User: Which surface does this nanobody cover on its target, an antibiotic biosynthesis monooxygenase from Cytophagales?

Target: MSIQVFTVASLEAKEGKLEELKQILVGLAEKTRQEKGNIEYLIIEDPSKPHSLFSIEKWENEEAESKHWKTPHLKDTLAKAEGLLAGEPTMHINKGNLLF

Starting nanobody: QVQLVESGGGLVQAGGSLRLACIASGRNSNFFSYAWFRQAPGKEREFVAAINLRLDEEYYGESVKGRFTISRDNAKNTVYLQMNRLKPEDTAVYFCAATQNFSWGLIRETTFDFWGQGTQVTVSS

Computed backbone of the complex, before any changes:
């Protein structure tokens, strides 16, 4: 039984940079969903947090999640996002077996 | 509970070498990044080196670049600092630090949530 990986990330855009951040994160999600072992990759916004975007991710195993970080599309996204964020992302990465 | 334990410190002559180890233990000890910081008596804590384990990227302070190498051994859940061509100015307590989150700012102390107790390195002239 492989250990699945579940990630929630929170990203806060600098003033005036939210739309650009949305576009690069949606582009990232489109490419990431093509990766072997990506089960889910959602980009969402919470209207009560006007400068924030969130990712909700599910990976088949630790290998898939690790390989994601080495892809050209993730590295390109990180380079573009560094100038768009008000602070660093907050990430919660959990590993375990899905119960239902 | 996660613990970081440093080892490998000691007394060495100028020009010599030491290899520090940082061993992580406990539940959820899979860290995103590790760093080494050092503090000499009467001085502020100084960034030495960091490694991002997912990006396989290494970062070095200017004063140690070319002399120190950070590396990892995933089989032993251990991060090393190889320190070559040591100088008396390298004398300090060396601390291992780690974070479970991604960060661009691996040179900042505030990036790291977990810290070891430190190991003394003394370089005699």
């Amino acid at each position: 039984m492989s250990i699945q990986v579940f990630t929630v990330a929170s990203l806060e855009a600098k003033e005036g940079k939210l739309e650009e951040l949305k576009q690069i994160l949606v582009g990232l999600a489109e490419k990431t969903r093509q990766e072997k072992g990506n089960i889910e990759y959602l980009i969402i916004e919470d209207p009560s947090k006007p400068h924030s975007l969130f990712s909700i991710e599910k990976w088949e195993n630790e290998e898939a999640e690790s390989k994601h970080w080495k892809t050209p599309h993730l590295k390109d996204t990180l380079a573009k996002a560094e100038g768009l964020l008000a602070g660093e992302p907050t990430m919660h990465i959990n590993k375990g077996n899905l119960l239902f | 509970q996660v613990q970081l334990v440093e080892s490998g410190g000691g007394l060495v002559q100028a020009g010599g070498s030491l290899r520090l180890a940082c061993i992580a233990s406990g539940r959820n000890s899979n860290f995103f990044s590790y760093a080494w910081f050092r503090q000499a008596p009467g001085k502020e804590r100084e960034f030495v080196a960091a490694i991002n384990l997912r990006l396989d990227e290494e970062y070095y302070g200017e004063s140690v670049k070319g002399r120190f190498t950070i590396s990892r051994d995933n089989a032993k859940n251990t991060v090393y600092l190889q320190m070559n061509r040591l100088k008396p100015e390298d004398t300090a307590v060396y601390f291992c630090a780690a974070t479970q989150n991604f960060s661009w700012g691996l040179i900042r102390e505030t990036t790291f949530d977990f810290w070891g107790q430190g190991t003394q390195v003394t370089v005699s002239s």

Model: It covers a helical stretch from E65 to E82, a loop bearing L85, E88 and P89, and nearby strand residues. The nanobody's CDR1 and CDR2 meet around target W69, while CDR3 reaches toward target L78 and E88. Numbering is sequential along each chain, with no antibody scheme. All structures and binding effects here are computed, not measured.

User: Each round edits the template, the best design so far. Should L53V/W104S be considered a gain-of-binding variant?

Model: No, it is predicted to lose binding heavily, with no reliable pose. L53 in CDR2 only grazes target K70, but W104 in CDR3 lies against target L78, E82, L85, E88 and P89 and hydrogen-bonds to both glutamates. Serine probably leaves that space empty.

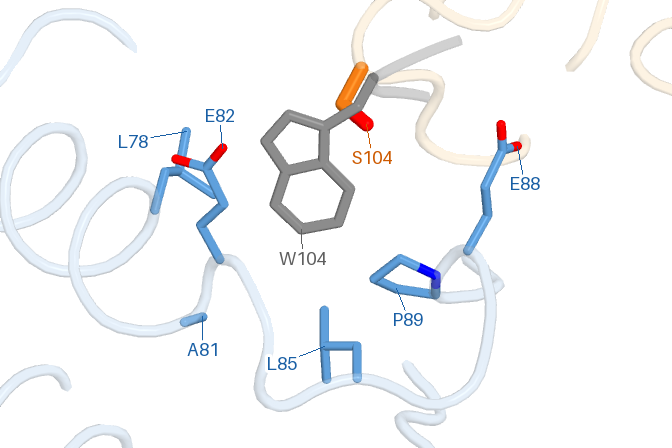
W104S beside target L78, E82 and E88, with the old side chain gray, the new one orange and target residues blue. Each close-up shows one of several predicted models, with close polar atoms joined by dashes; only those that persist from model to model count as bonds in the text.

User: Does L53I/N101W retain less affinity than the template?

Model: Yes, far less is predicted, and its placement is uncertain. L53 brushes target K70, and N101 in CDR3 brushes target M91 and H92. Such light contacts don't explain the loss.

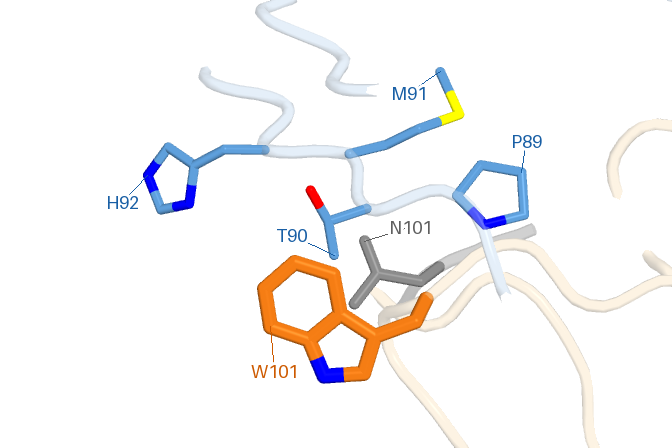
N101W near target M91 and H92.

User: Evaluate F102V/S103L/W104S/T111Q: better binder, worse or equivalent?

Model: A much worse binder in the model, without a dependable pose. F102 rests on target W69, L78 and P89, and S103 hydrogen-bonds to target E88, while T111 has no lasting contact. Removing two aromatic side chains and that hydroxyl plausibly strips CDR3 of its grip.

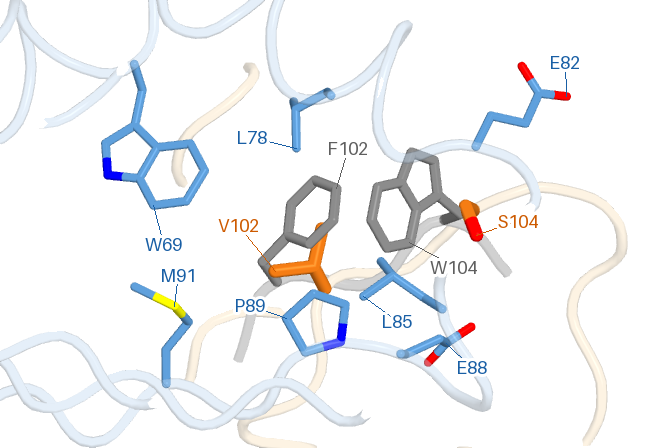
F102V and W104S among target W69, L78 and P89.

User: Gain, loss or no change from L53P/L55I?

Model: A large predicted loss, with no clear docking position. L55 in CDR2 nestles against target W69, K75 and L78. Isoleucine branches closer to the backbone and may fit poorly, or proline may distort the loop.

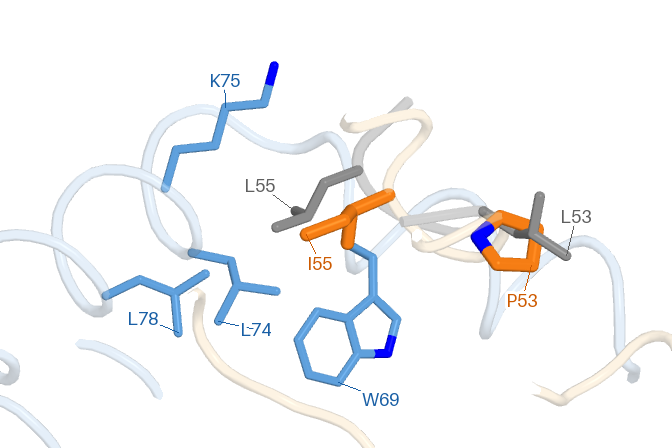
L55I and L53P near target W69, K75 and L78.

User: Briefly: R54H/L55W and binding?

Model: It impairs predicted binding severely, leaving the pose unresolved. R54 in CDR2 forms a salt bridge with target E65, leans on W69 and makes a backbone hydrogen bond to K70. Histidine is shorter and mostly neutral, and tryptophan may overfill L55's space.

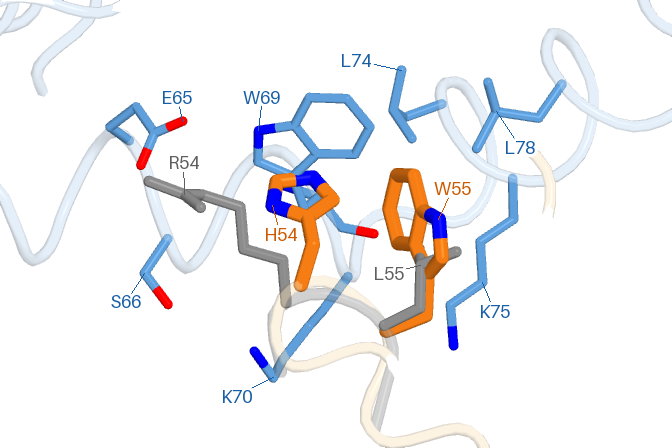
L55W and R54H laid onto the earlier design's pose, near target E65, W69 and K75.

User: Should W104Y/G105Y count as a gain-of-binding variant?

Model: Yes, it is predicted to gain binding and becomes the template. Y104 keeps the packing on target L78 and E82 and the backbone bond to E88, and trades the hydrogen bond to E82 for one to L78's backbone. Y105 packs against target E88, where glycine made a backbone bond. L55 also gains a backbone bond to target K75, although binder R72 now lies near the like-charged target K70. The two rings may cover this patch better, but neither edit can be credited alone.

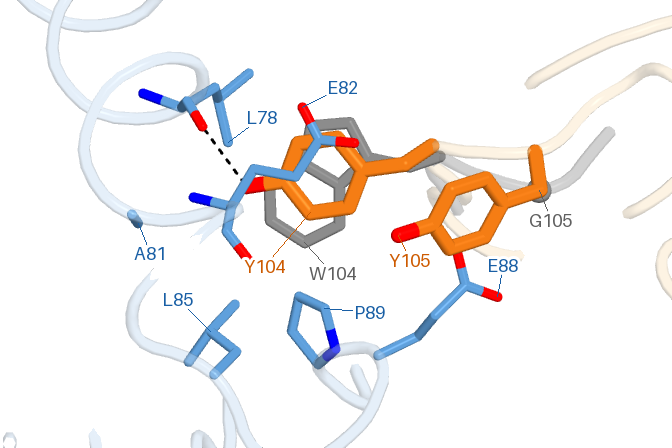
W104Y and G105Y beside target L78, E82 and E88.

User: Does D56E/Y104H retain less affinity than this template?

Model: Yes, much less is expected, and no convincing pose emerges. D56 in CDR2 forms a salt bridge with target K70, which a longer acid may misalign. Histidine probably cannot match Y104's reach to the backbone of target L78.

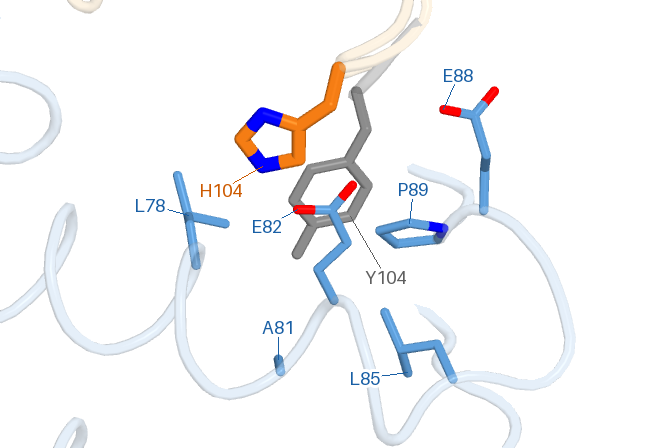
Y104H laid onto the earlier design's pose, near target L78 and E82.

User: Is S103T/Y104E a better binder, worse or equivalent?

Model: Far worse by prediction, with no settled placement. Threonine keeps the hydroxyl that S103 offers target E88 but adds bulk. Glutamate replaces a ring with negative charge between target E82 and E88, which likely repel it.

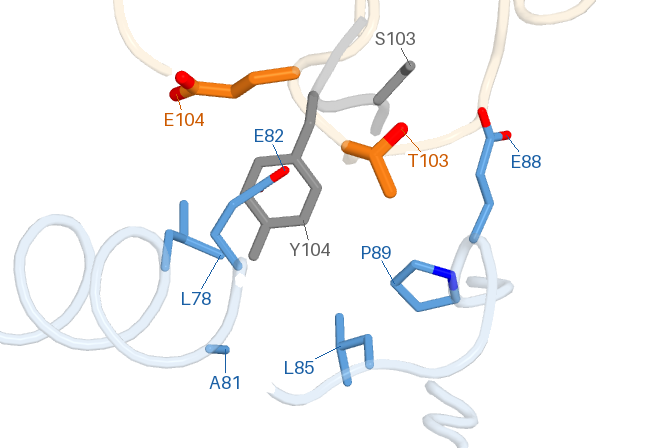
Y104E and S103T near target E82 and E88.

User: Gain, loss or no change from N30K/Y104L/Y105L/R108V?

Model: A large computed loss, and the pose shifts. K30 in CDR1 pairs with target E62, whereas N30 skimmed target K95. L104 keeps only the backbone bond to target E88, L105 packs on target E82, L85 and E88, and V108 loses arginine's salt bridge with E88. Elsewhere, binder F32 leaves target W69 and L55 stops packing on target K75. The new contacts apparently fail to make up for the old.

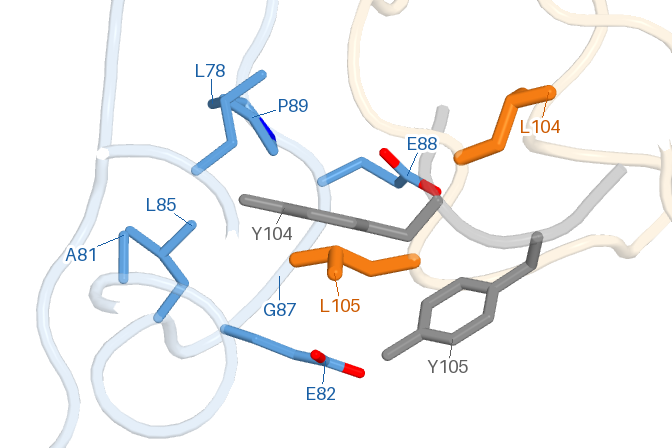
Y104L and Y105L among target L78, E82, L85 and E88.

User: Briefly: F32L/R54F and binding?

Model: It sharply impairs modelled binding, and the pose is unreliable. F32 in CDR1 sits against target W69 and M91. Leucine offers less flat surface there, and phenylalanine at 54 cannot pair with target E65.

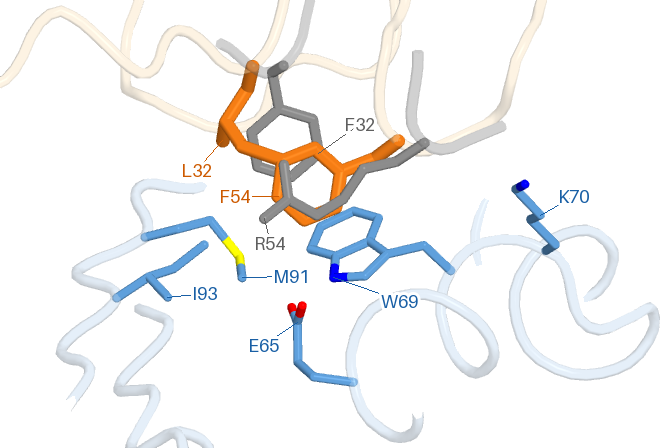
R54F and F32L around target E65, W69 and M91.

User: Is R54M/L55Y a gain-of-binding variant?

Model: No, a steep loss is predicted, with no firm pose. Methionine keeps much of R54's length but lacks its charge for target E65. Tyrosine may be too broad for L55's place between target W69, K75 and L78.

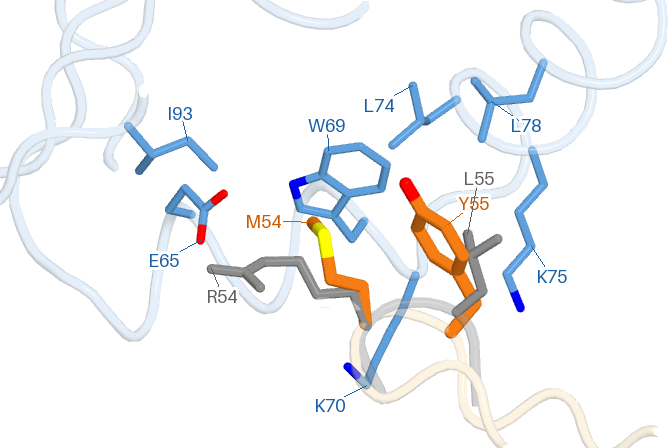
L55Y and R54M laid onto the earlier design's pose, near target E65, W69 and K75.

User: Does L55Y/F102W retain less affinity than the template?

Model: Yes, far less in the model, which cannot place it reliably. L55 and F102 both touch target L78, and F102 also meets target P89 and M91. Enlarging both may crowd the site.

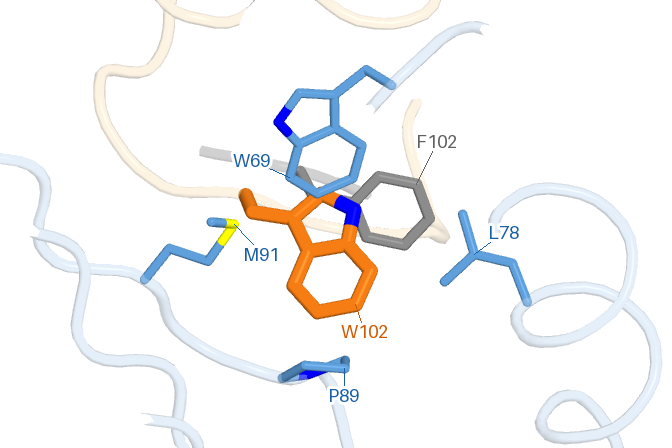
F102W beside target L78, P89 and M91.

User: Evaluate F32M/F102V: better, worse or equivalent?

Model: A much worse predicted binder, with an uncertain pose. The two phenylalanines share target M91 and between them cover W69, L78 and P89. The replacements stay hydrophobic, which suggests that size and shape matter too.

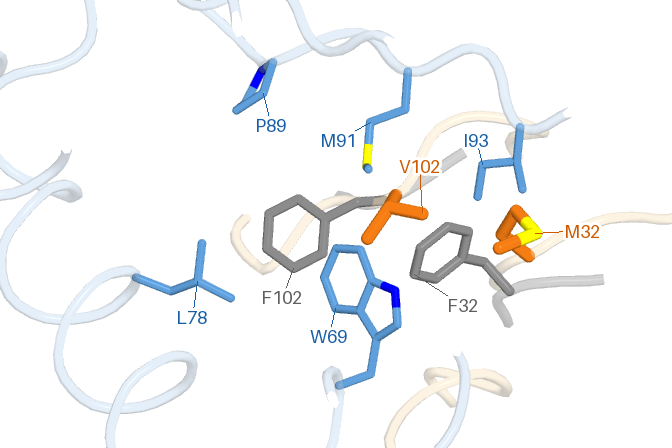
F102V and F32M around target W69, P89 and M91.

User: Gain, loss or no change from F32L/Y104I?

Model: A heavy predicted loss, without a credible pose. The rings that rest on target W69 and E82 both give way to smaller aliphatic groups, and isoleucine has no hydroxyl for the backbone of target L78. Either edit could be responsible.

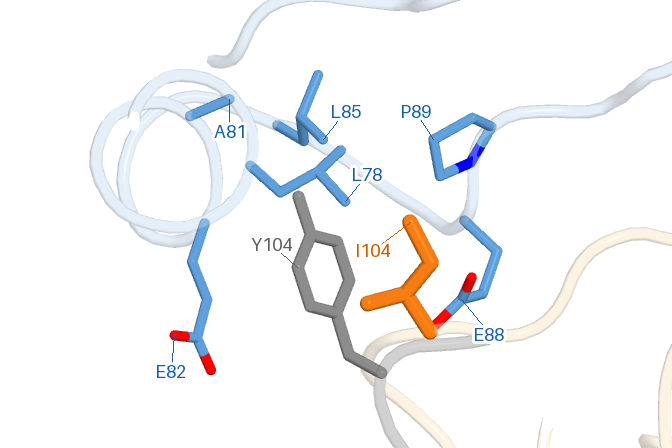
Y104I near target L78 and E82.

User: Briefly: R54K/L55M and binding?

Model: It improves predicted binding, and both edits enter the template. K54 keeps arginine's contacts with target E65, W69 and K70, without the close approach to positively charged target K95. M55 keeps leucine's contacts with target W69, K75 and L78, while D56 loses its salt bridge with target K70. Less repulsion or methionine's flexibility may help, but the contacts don't settle it.

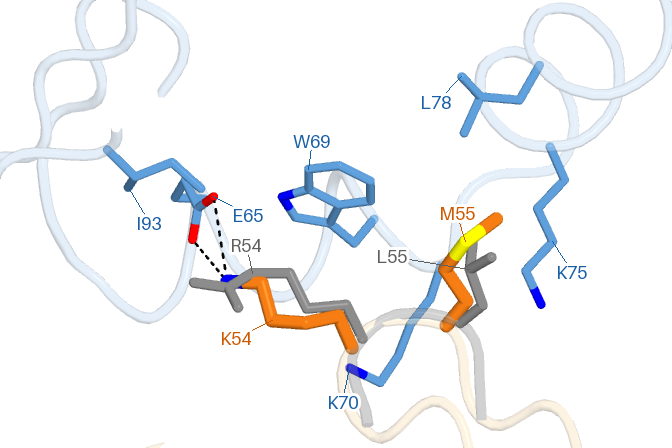
R54K and L55M beside target E65, W69, K75 and L78.

User: Should N30D/Y34M/R108D/F112Y be considered a gain-of-binding variant?

Model: Yes, it gains binding in the model, and the template takes all four edits. D30 turns a glancing contact with target K95 into a salt bridge. D108 gives up the bridge to target E88, and positions 34 and 112 have no consistent target contact before or after. Binder D56 regains its bridge to target K70, and E57 forms one with target K75, though K54 loses target E65 and nears K95. Pairing acids with three target lysines may explain the gain, but no edit is isolated.

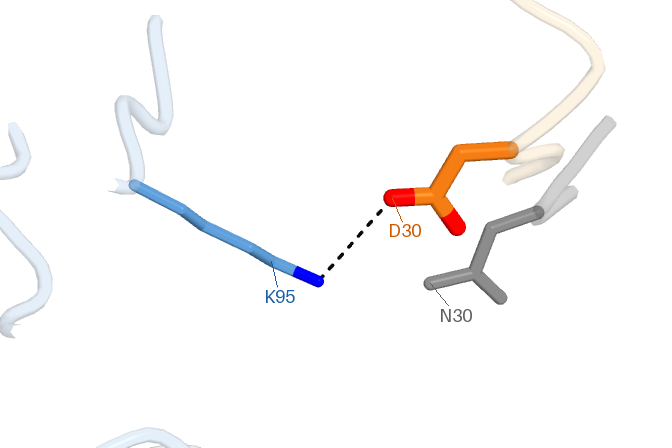
N30D beside target K95.

User: Does F32N/E57D/S103D/Y104T retain less affinity than that template?

Model: Yes, far less is predicted, with no trustworthy pose. The rings on target W69 and L78 disappear, the shorter D57 may miss target K75, and D103 puts an acid where serine bonded to target E88, probably causing repulsion.

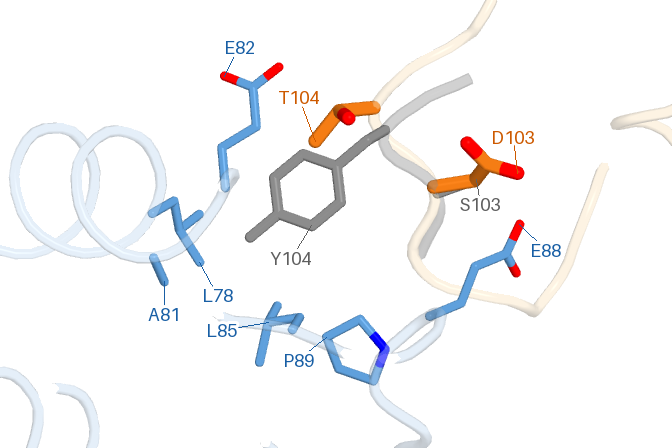
Y104T and S103D near target L78, E82 and E88.

User: Is K54Y/Y104H better, worse or equivalent?

Model: A far worse binder by prediction, and its position is unresolved. A rigid ring may not lie along target W69 as K54's flexible chain does. Histidine again removes the hydroxyl facing target L78, and again has a partner edit that could share the blame.

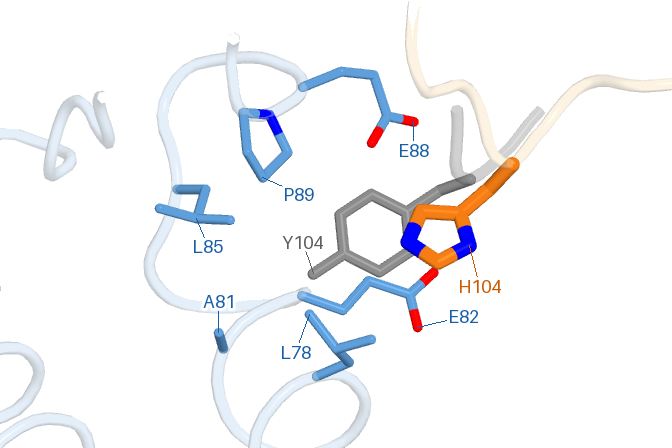
Y104H near target L78, E82 and L85.

User: Gain, loss or no change from F102T/S103N?

Model: A large modelled loss, with no dependable placement. Threonine is probably too small and polar to replace F102 against target L78, P89 and M91, and asparagine may not reproduce serine's bond to target E88.

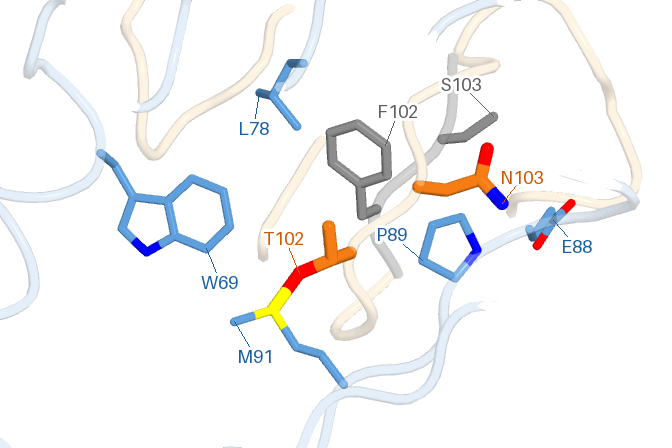
F102T and S103N near target L78, E88, P89 and M91.

User: Which design comes out best overall, and what does this target want?

Model: The best combines W104Y/G105Y, R54K/L55M and N30D/Y34M/R108D/F112Y. It is predicted to bind far better than the start, with moderate confidence in its interface.

Its sequence is: QVQLVESGGGLVQAGGSLRLACIASGRNSDFFSMAWFRQAPGKEREFVAAINLKMDEEYYGESVKGRFTISRDNAKNTVYLQMNRLKPEDTAVYFCAATQNFSYYLIDETTYDFWGQGTQVTVSS

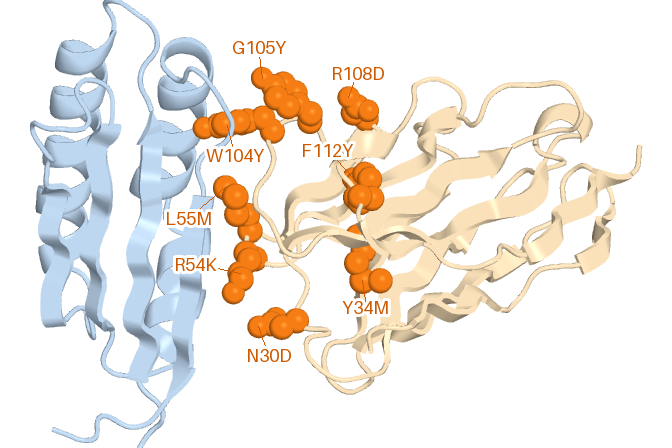
The whole final complex, with the target pale blue, the binder pale orange and side chains that differ from the start as orange spheres.

The predictions favor an aromatic center: binder F32 on target W69 and M91, F102 on target L78, P89 and M91, and Y104 on target L78, E82 and L85. Beside these, S103 offers a small hydroxyl to target E88, and Y105 packs against it. In CDR2 they favor a long, flexible, basic side chain at 54 and methionine or leucine at 55. Around the edge, acids at binder 30, 56 and 57 complement target K95, K70 and K75, while the salt bridges to target E65 and E88 appear dispensable.

They disfavor shrinking the aromatics at 32, 102 or 104, putting rings at 54 or 55, and placing acids at 103 or 104 near the target's glutamates. Since every round changes several residues, these preferences are inferred from combinations.